# Fitting an antibody Fv to a Kangiella DUF3081 protein

The site on this DUF3081 domain-containing protein from Kangiella mixes oily side chains with charges of both signs, spread over helices, strands and loops. A binder has to cover the nonpolar surface while compensating the polar groups that it shields from water.

Target: MSTDIDIRQALRVFQIIVEQGERRGNRHYFKGIYATSGFDGYDVELTDEKVTLSIYFHSRFDLGYKNQLDKEAFLDRIAKIDALRKSKASE

Starting Fv: VH: QVQLVQSGAEVKKPGSSVKVSCKASGYDFSLYSISWVRQAPGQGLEYLGIIILVTNKSNYNEKFKGRVTITADKSTSTAYMELSSLRSEDTAVYYCARSGMHWLSGDELFDVWGQGTMVTVSS VL: DVVMTQSPLSLPVTLGQPASISCRSSQSLLDSDGNTYLYWFQQRPGQSPRRLIYKASNRDSGVPDRFSGSGSGTDFTLKISRVEAEDVGVYYCMQGLQKVYTFGQGTKLEIK

Co-folded model of the target and the binder:
Amino acid sequence: MSTDIDIRQALRVFQIIVEQGERRGNRHYFKGIYATSGFDGYDVELTDEKVTLSIYFHSRFDLGYKNQLDKEAFLDRIAKIDALRKSKASE
Amino acid sequence: QVQLVQSGAEVKKPGSSVKVSCKASGYDFSLYSISWVRQAPGQGLEYLGIIILVTNKSNYNEKFKGRVTITADKSTSTAYMELSSLRSEDTAVYYCARSGMHWLSGDELFDVWGQGTMVTVSS
Amino acid sequence: DVVMTQSPLSLPVTLGQPASISCRSSQSLLDSDGNTYLYWFQQRPGQSPRRLIYKASNRDSGVPDRFSGSGSGTDFTLKISRVEAEDVGVYYCMQGLQKVYTFGQGTKLEIK
């Protein structure tokens, strides 16, 4: 399986979701993705409820998914949210 | 240029609290972390804790847990360290230092330091 | 906590001669990602610490090439090939592998 997870992008997206998203319990929601973090702030989780990306200390990660289509849709959503930052900076 | 500028020296009595500020400039404050390190006179460096701006959560050296609080204000690009129940042993220079996101490759760990803030605790 | 032990604690050196500072960690600083999370800092008299070396052997921008870091696992060395007057100060190693970063005791380098 490919190791093509862009951890920097995922963390930028985490920040966008927490800052611009809607609080829902202990999570934040923005444009199809939920974001949460561990109590000490080191563990980060992004999920669309089909795919879950967990990021740990020193860039270790786990990606839980059932099939390739779900994975690709999730990663595409992450990239699209990240692109909102770039679009805003250009304006 | 990337800069961390700290608040001025403080003289405090035992049992009181001190709050030191660290204002960042020259980079996107919200994408990094700020750590706090102290140095007692004639002694080495001691890590206090971190505020992780991406998650807006703090983590502390257990030695200081319960007495240290580290916060940040993203709108002013400023981090704060508050130490309570001060003792004479807390007399030290307190530094802030920039840390990258803690889960990256570690290239940006403590790469920029503030000028230091002397805190003197005396009766 | 990871214990970092430096030696020597005091290092008088003649100008132009090499200097070597040892740092030993209580556990391996090599992570599964292949990086070794060992850092070196210089603190000149009256100044804030300045990072010299990150991840065991990578020299920071603006750090003279007479400084080099080496080692792996638990044993690390900072070398200065030709000591200059501006190198006077205290040198610290630090581990960045485990949460709660820890420093060595420091090595005071002086010109004799």

All structures and binding effects here come from computation rather than measurement. Binder residues are marked HC (heavy chain) or LC (light chain), and unmarked residues belong to the target. Numbering is sequential along each chain.

## Trial 1: HC Val54Ile and LC Tyr101Arg

The affinity of the HC Val54Ile, LC Tyr101Arg variant is estimated to be higher than that of the starting design. In CDR-H2, HC Val54 rests against target Phe14, and the longer isoleucine also reaches Leu11. LC position 101, in CDR-L3, only grazes Phe57 with either side chain. Better coverage of the nonpolar helix face may explain the gain, though neither change is tested alone. Both carry forward.

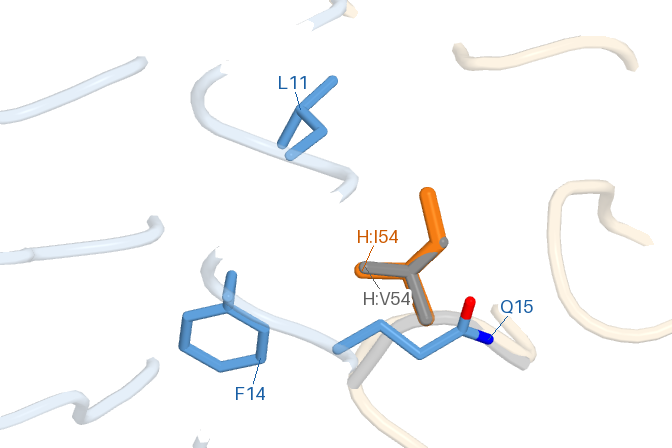
HC Val54Ile beside target Leu11, Phe14 and Gln15, with the old side chain gray, the new one orange and target residues blue. Dashes in these pictures mark polar contacts in a single prediction; the description keeps to bonds found in a majority of the models.

## Trial 2: HC Trp103Pro and LC Lys99Leu

Together, HC Trp103Pro and LC Lys99Leu are predicted to lower affinity sharply. In CDR-H3, HC Trp103 lies against Leu11, Val44 and Ile55 and hydrogen-bonds through its backbone to Ser59. Proline, smaller and lacking a backbone NH, trades all this for contact with Tyr42. In CDR-L3, LC Leu99 loses lysine's salt bridge to Asp40 and its packing against Phe57. Either change could be costly, and both are dropped.

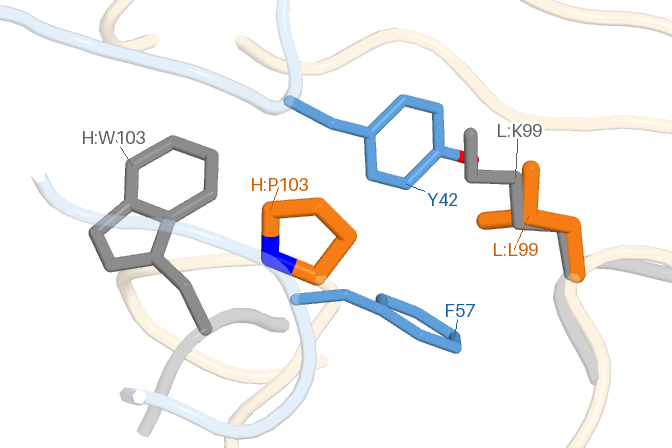
HC Trp103Pro and LC Lys99Leu near target Tyr42 and Phe57, with the old binder laid onto the new pose.

## Trial 3: HC Thr55Gln and HC His102Ile

Entry HC Thr55Gln with HC His102Ile — predicted effect: unfavorable for binding. Glutamine keeps threonine's CDR-H2 contacts with Phe14, Ser37 and Gly41 and adds Val44. Isoleucine still meets Tyr42 and Phe57 but loses histidine's backbone hydrogen bond with His58, while HC Lys57 loses its bond to the Ser37 backbone. These polar losses may outweigh the added packing. Neither change stays.

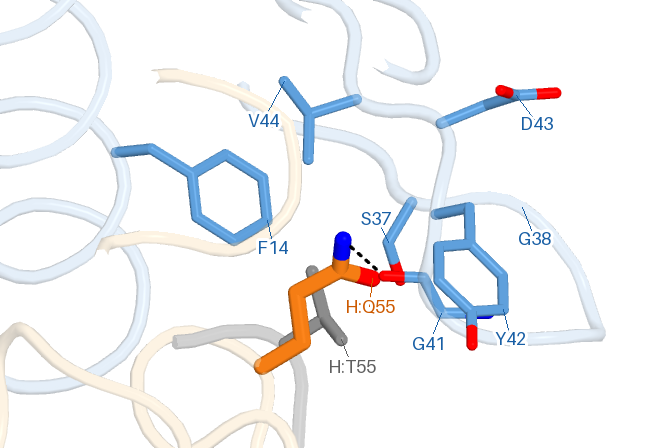
HC Thr55Gln among target Phe14, Ser37, Gly41 and Val44.

## Trial 4: HC Met101Phe and LC Lys99Leu

The modelled complex with HC Met101Phe and LC Lys99Leu is much less tightly bound than the running best. Where methionine only brushes Arg8 and Leu11 from CDR-H3, phenylalanine presses against both and against Arg12. LC Leu99 retains Tyr42 and Phe57 but cannot pair with the charge of Asp40, making the missing salt bridge the likelier cause. The pair is discarded.

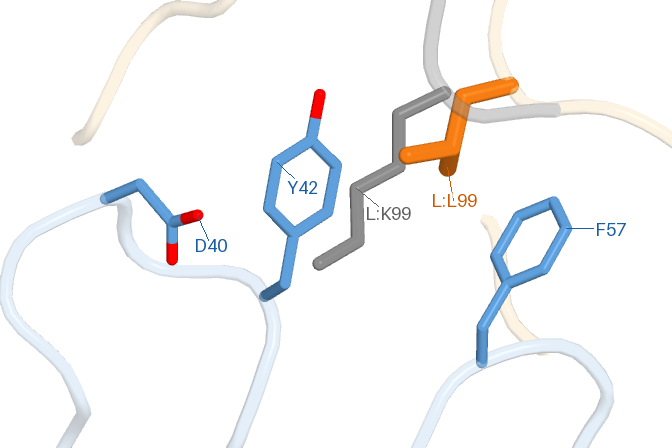
LC Lys99Leu beside target Asp40, Tyr42 and Phe57.

## Trial 5: HC Ile52Tyr and HC His102Phe

With HC Ile52Tyr and HC His102Phe, estimated affinity falls far below that of the running best. The tyrosine hydrogen-bonds to Tyr42 but gives up isoleucine's contact with Gly41. The phenylalanine leaves Phe57 and the His58 backbone for Leu11 and the stretch from Gly41 to Val44. HC Thr55 also loses its hold on Gly41, suggesting that the larger rings disturb the fit at this loop, despite new salt bridges elsewhere. Neither is kept.

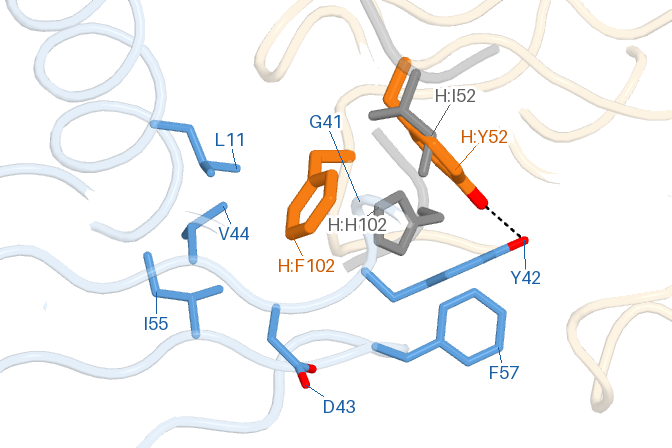
HC Ile52Tyr and HC His102Phe near target Leu11, Gly41, Tyr42 and Val44.

## Trial 6: HC Ser58Asn and LC Asp33Phe

HC Ser58Asn and LC Asp33Phe leave predicted affinity about unchanged. HC position 58, in CDR-H2, stays at the fringe of Asp40. In CDR-L1, an aspartate that skims His58 becomes a ring lying against Arg60, and elsewhere HC Asp28 pairs with Arg85. The added contacts bring no evident benefit, and the running best stands.

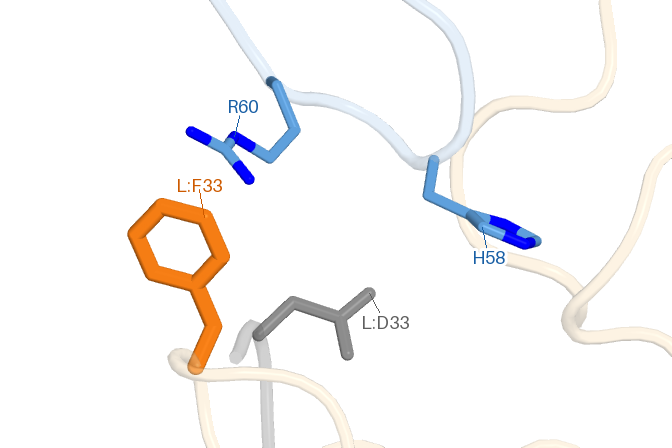
LC Asp33Phe beside target His58 and Arg60.

## Trial 7: HC Met101Phe and LC Asp31Tyr

Entry HC Met101Phe with LC Asp31Tyr — computed effect: favorable for binding. Phenylalanine turns methionine's glancing touch on Arg8 into firm packing. In CDR-L1, tyrosine exchanges aspartate's salt bridge to Arg60 for contact with His58. Aromatic rings suit the flat groups of arginine and histidine, so either change may help. The result also points to LC Lys99Leu as the liability in trial 4. HC Phe101 and LC Tyr31 carry forward.

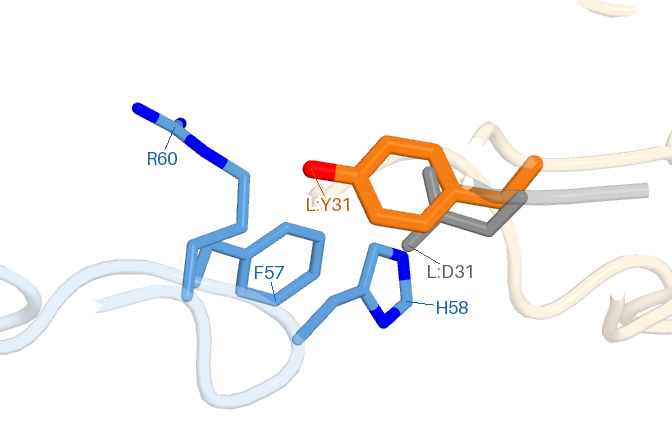
LC Asp31Tyr beside target Phe57, His58 and Arg60.

## Trial 8: HC Phe101Leu and LC Tyr37Gln

The HC Phe101Leu, LC Tyr37Gln variant is expected to bind less tightly than the running best. Leucine keeps Arg8 and adds Leu11, glutamine in CDR-L1 still meets His58, and the LC Gly96 backbone gains a hydrogen bond to His58. The contacts do not explain the decline, although each change removes a ring from a flat partner. Both are dropped.

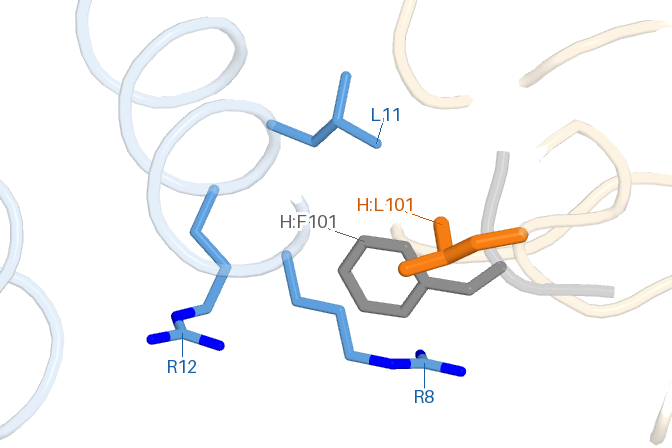
HC Phe101Leu beside target Arg8, Leu11 and Arg12.

## Trial 9: HC Trp103Ala and LC Gln98Phe

Affinity with HC Trp103Ala and LC Gln98Phe is estimated to be close to that of the running best. HC Trp103 at this stage touches Tyr42 and Phe57 and hydrogen-bonds to the Tyr42 backbone. Alanine keeps Phe57 and makes backbone hydrogen bonds with His58 and Ser59, while HC His102 takes up Tyr42, perhaps compensating for the missing ring. LC position 98, in CDR-L3, hardly reaches Phe57 either way. Neither change is adopted.

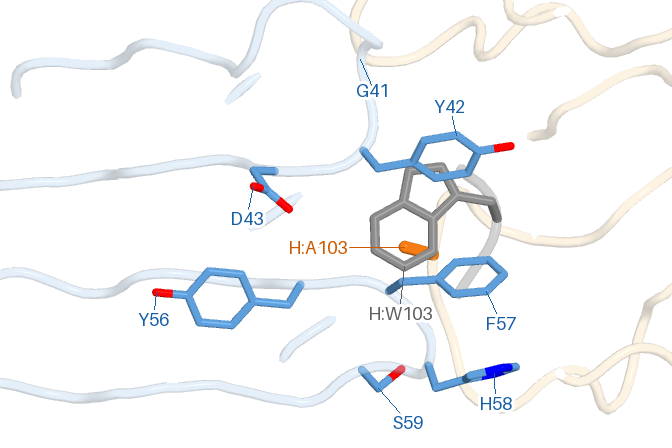
HC Trp103Ala among target Tyr42, Phe57, His58 and Ser59.

## Trial 10: HC Asp28Ile and HC Leu104Lys

HC Asp28Ile and HC Leu104Lys lower this binder's computed affinity. In CDR-H1, isoleucine forfeits the salt bridge to Arg85 and finds no lasting partner. In CDR-H3, leucine nestles against Leu11 and Ser59, whereas lysine merely skirts Ser59. HC Trp103 also loses Phe57. Both the lost ion pair and a charge beside nonpolar surface are plausible costs, and the changes are set aside.

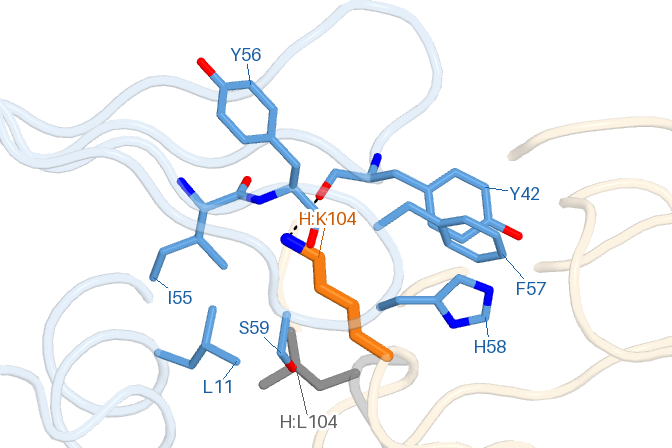
HC Leu104Lys near target Leu11, Phe57 and Ser59.

## Trial 11: HC His102Gly and HC Trp103Phe

Entry HC His102Gly with HC Trp103Phe — predicted effect: favorable for binding. Glycine surrenders histidine's contact with Leu11. Phenylalanine loses tryptophan's hydrogen bond but extends its packing beyond Tyr42 and Phe57 to Leu11, Asp43, Val44, Ile55 and Tyr56. Glycine may provide the room or flexibility for the ring to settle into this largely hydrophobic patch. Nearby, HC Lys57 shifts from Ser37 to Asp40, and HC Asn59 hydrogen-bonds to the Asp40 backbone. Both changes carry forward.

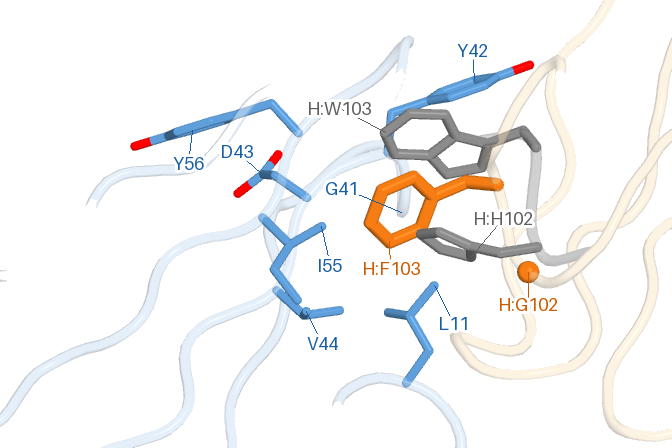
HC His102Gly and HC Trp103Phe among target Leu11, Tyr42, Val44 and Ile55.

## Trial 12: HC Ser105Tyr and LC Lys99Leu

The complex carrying HC Ser105Tyr and LC Lys99Leu is predicted to be far weaker than the running best. In CDR-H3, tyrosine replaces serine's hydrogen bond to His58 with packing. LC Leu99 preserves contact with Tyr42 and Phe57 but again loses Asp40. Every pairing with this leucine fares much worse, which implicates the salt bridge without isolating it. Neither change stays.

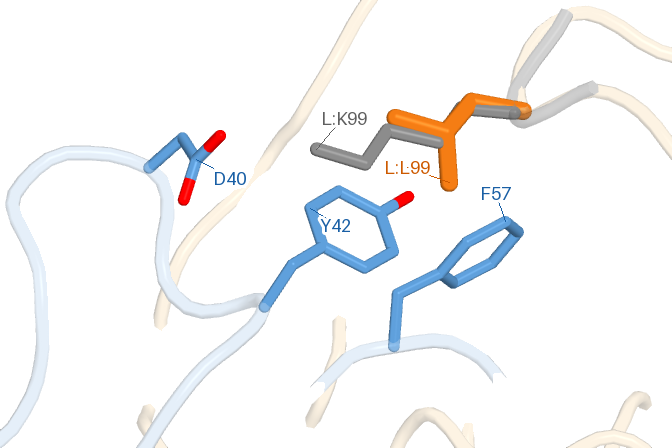
LC Lys99Leu with target Asp40, Tyr42 and Phe57.

## Trial 13: HC Phe101Gln and LC Tyr31Asp

The HC Phe101Gln, LC Tyr31Asp variant has a much lower estimated affinity than the running best. Glutamine abandons Arg8 and Leu11 and only brushes Tyr42. The restored aspartate scarcely reaches His58 and does not recover its earlier salt bridge to Arg60. Lost aromatic packing is a likely cause, though the share of each position is unknown. Both rings are retained.

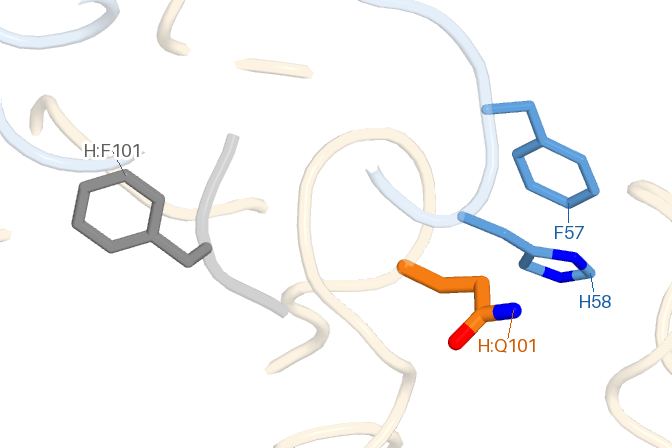
HC Phe101Gln with target Phe57 and His58, the old binder laid onto the new pose.

## Trial 14: HC Leu31Tyr and HC Phe101Tyr

HC Leu31Tyr and HC Phe101Tyr keep modelled affinity roughly level. In CDR-H1, tyrosine covers Arg12 and Gln15 as leucine does. HC Tyr101 retains Arg8 and Leu11 and adds packing and a hydrogen bond with Arg12. This may be offset as HC Ser30 loses its bond to Gln15 and HC Phe103 leaves Phe57. The running best stands.

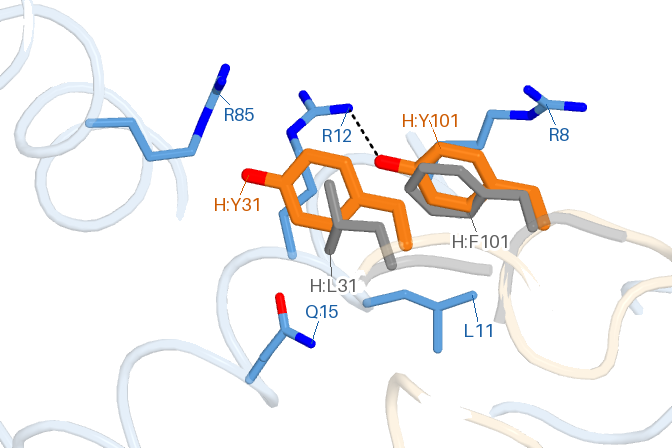
HC Leu31Tyr and HC Phe101Tyr near target Arg8, Leu11, Arg12 and Gln15.

## Trial 15: HC Phe101Tyr and HC Leu104Ile

Entry HC Phe101Tyr with HC Leu104Ile — expected effect: about neutral for binding. Tyrosine again adds a hydrogen bond to Arg12, and isoleucine keeps Ile7 and Leu11 but loses Ser59. HC Ser30 and HC Leu31 let go of Gln15, and HC Thr55 of Ser37. Similar side chains seem tolerated at these positions, but neither change is adopted.

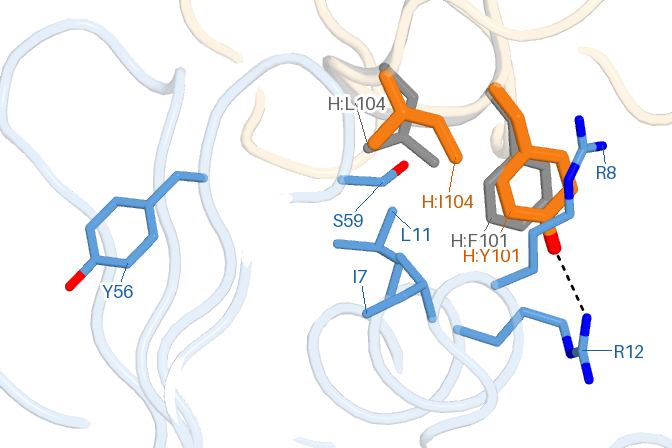
HC Phe101Tyr and HC Leu104Ile near target Ile7, Arg8, Leu11, Arg12 and Ser59.

## The resulting design

The best design is that of trial 11, with predicted binding far better than at the start. It carries HC Val54Ile, HC Met101Phe, HC His102Gly, HC Trp103Phe, LC Asp31Tyr and LC Tyr101Arg.

Final Fv: VH: QVQLVQSGAEVKKPGSSVKVSCKASGYDFSLYSISWVRQAPGQGLEYLGIIILITNKSNYNEKFKGRVTITADKSTSTAYMELSSLRSEDTAVYYCARSGFGFLSGDELFDVWGQGTMVTVSS VL: DVVMTQSPLSLPVTLGQPASISCRSSQSLLYSDGNTYLYWFQQRPGQSPRRLIYKASNRDSGVPDRFSGSGSGTDFTLKISRVEAEDVGVYYCMQGLQKVRTFGQGTKLEIK

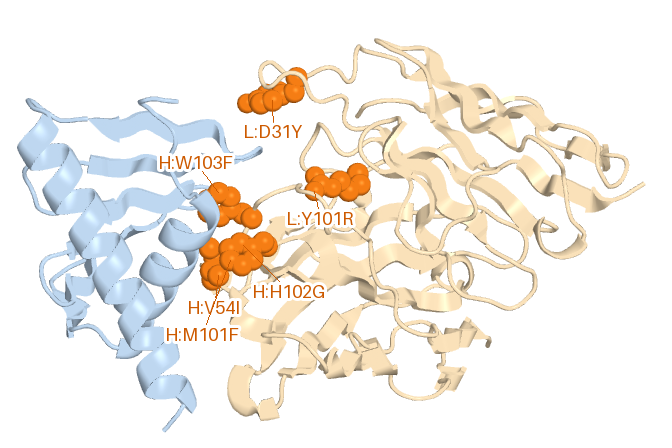
The final complex, with the target pale blue, the binder pale orange and side chains that differ from the start as orange spheres.

## What this target wants

Because the changes come in pairs, preferences at single positions are inferences. The predictions favor a hydrophobic CDR-H3: an aromatic ring at HC 101 against Arg8 and Leu11, HC Gly102 with HC Phe103 over the patch around Tyr42, Val44 and Ile55, and leucine or isoleucine at HC 104. HC Ile54 extends the cover of Leu11, while LC Tyr31 and LC Tyr37 lie against His58.

Around this core, they favor keeping complementary charges, above all LC Lys99 opposite Asp40 and possibly HC Asp28 opposite Arg85, along with the small hydrogen-bonding side chains of HC Thr55 and HC Ser105. They argue against leucine at LC 99, proline at HC 103, glutamine at HC 101, lysine at HC 104, and large rings at HC 52 and HC 102 together. Added contact does not reliably improve predicted binding, especially when an existing salt bridge or hydrogen bond is lost in exchange.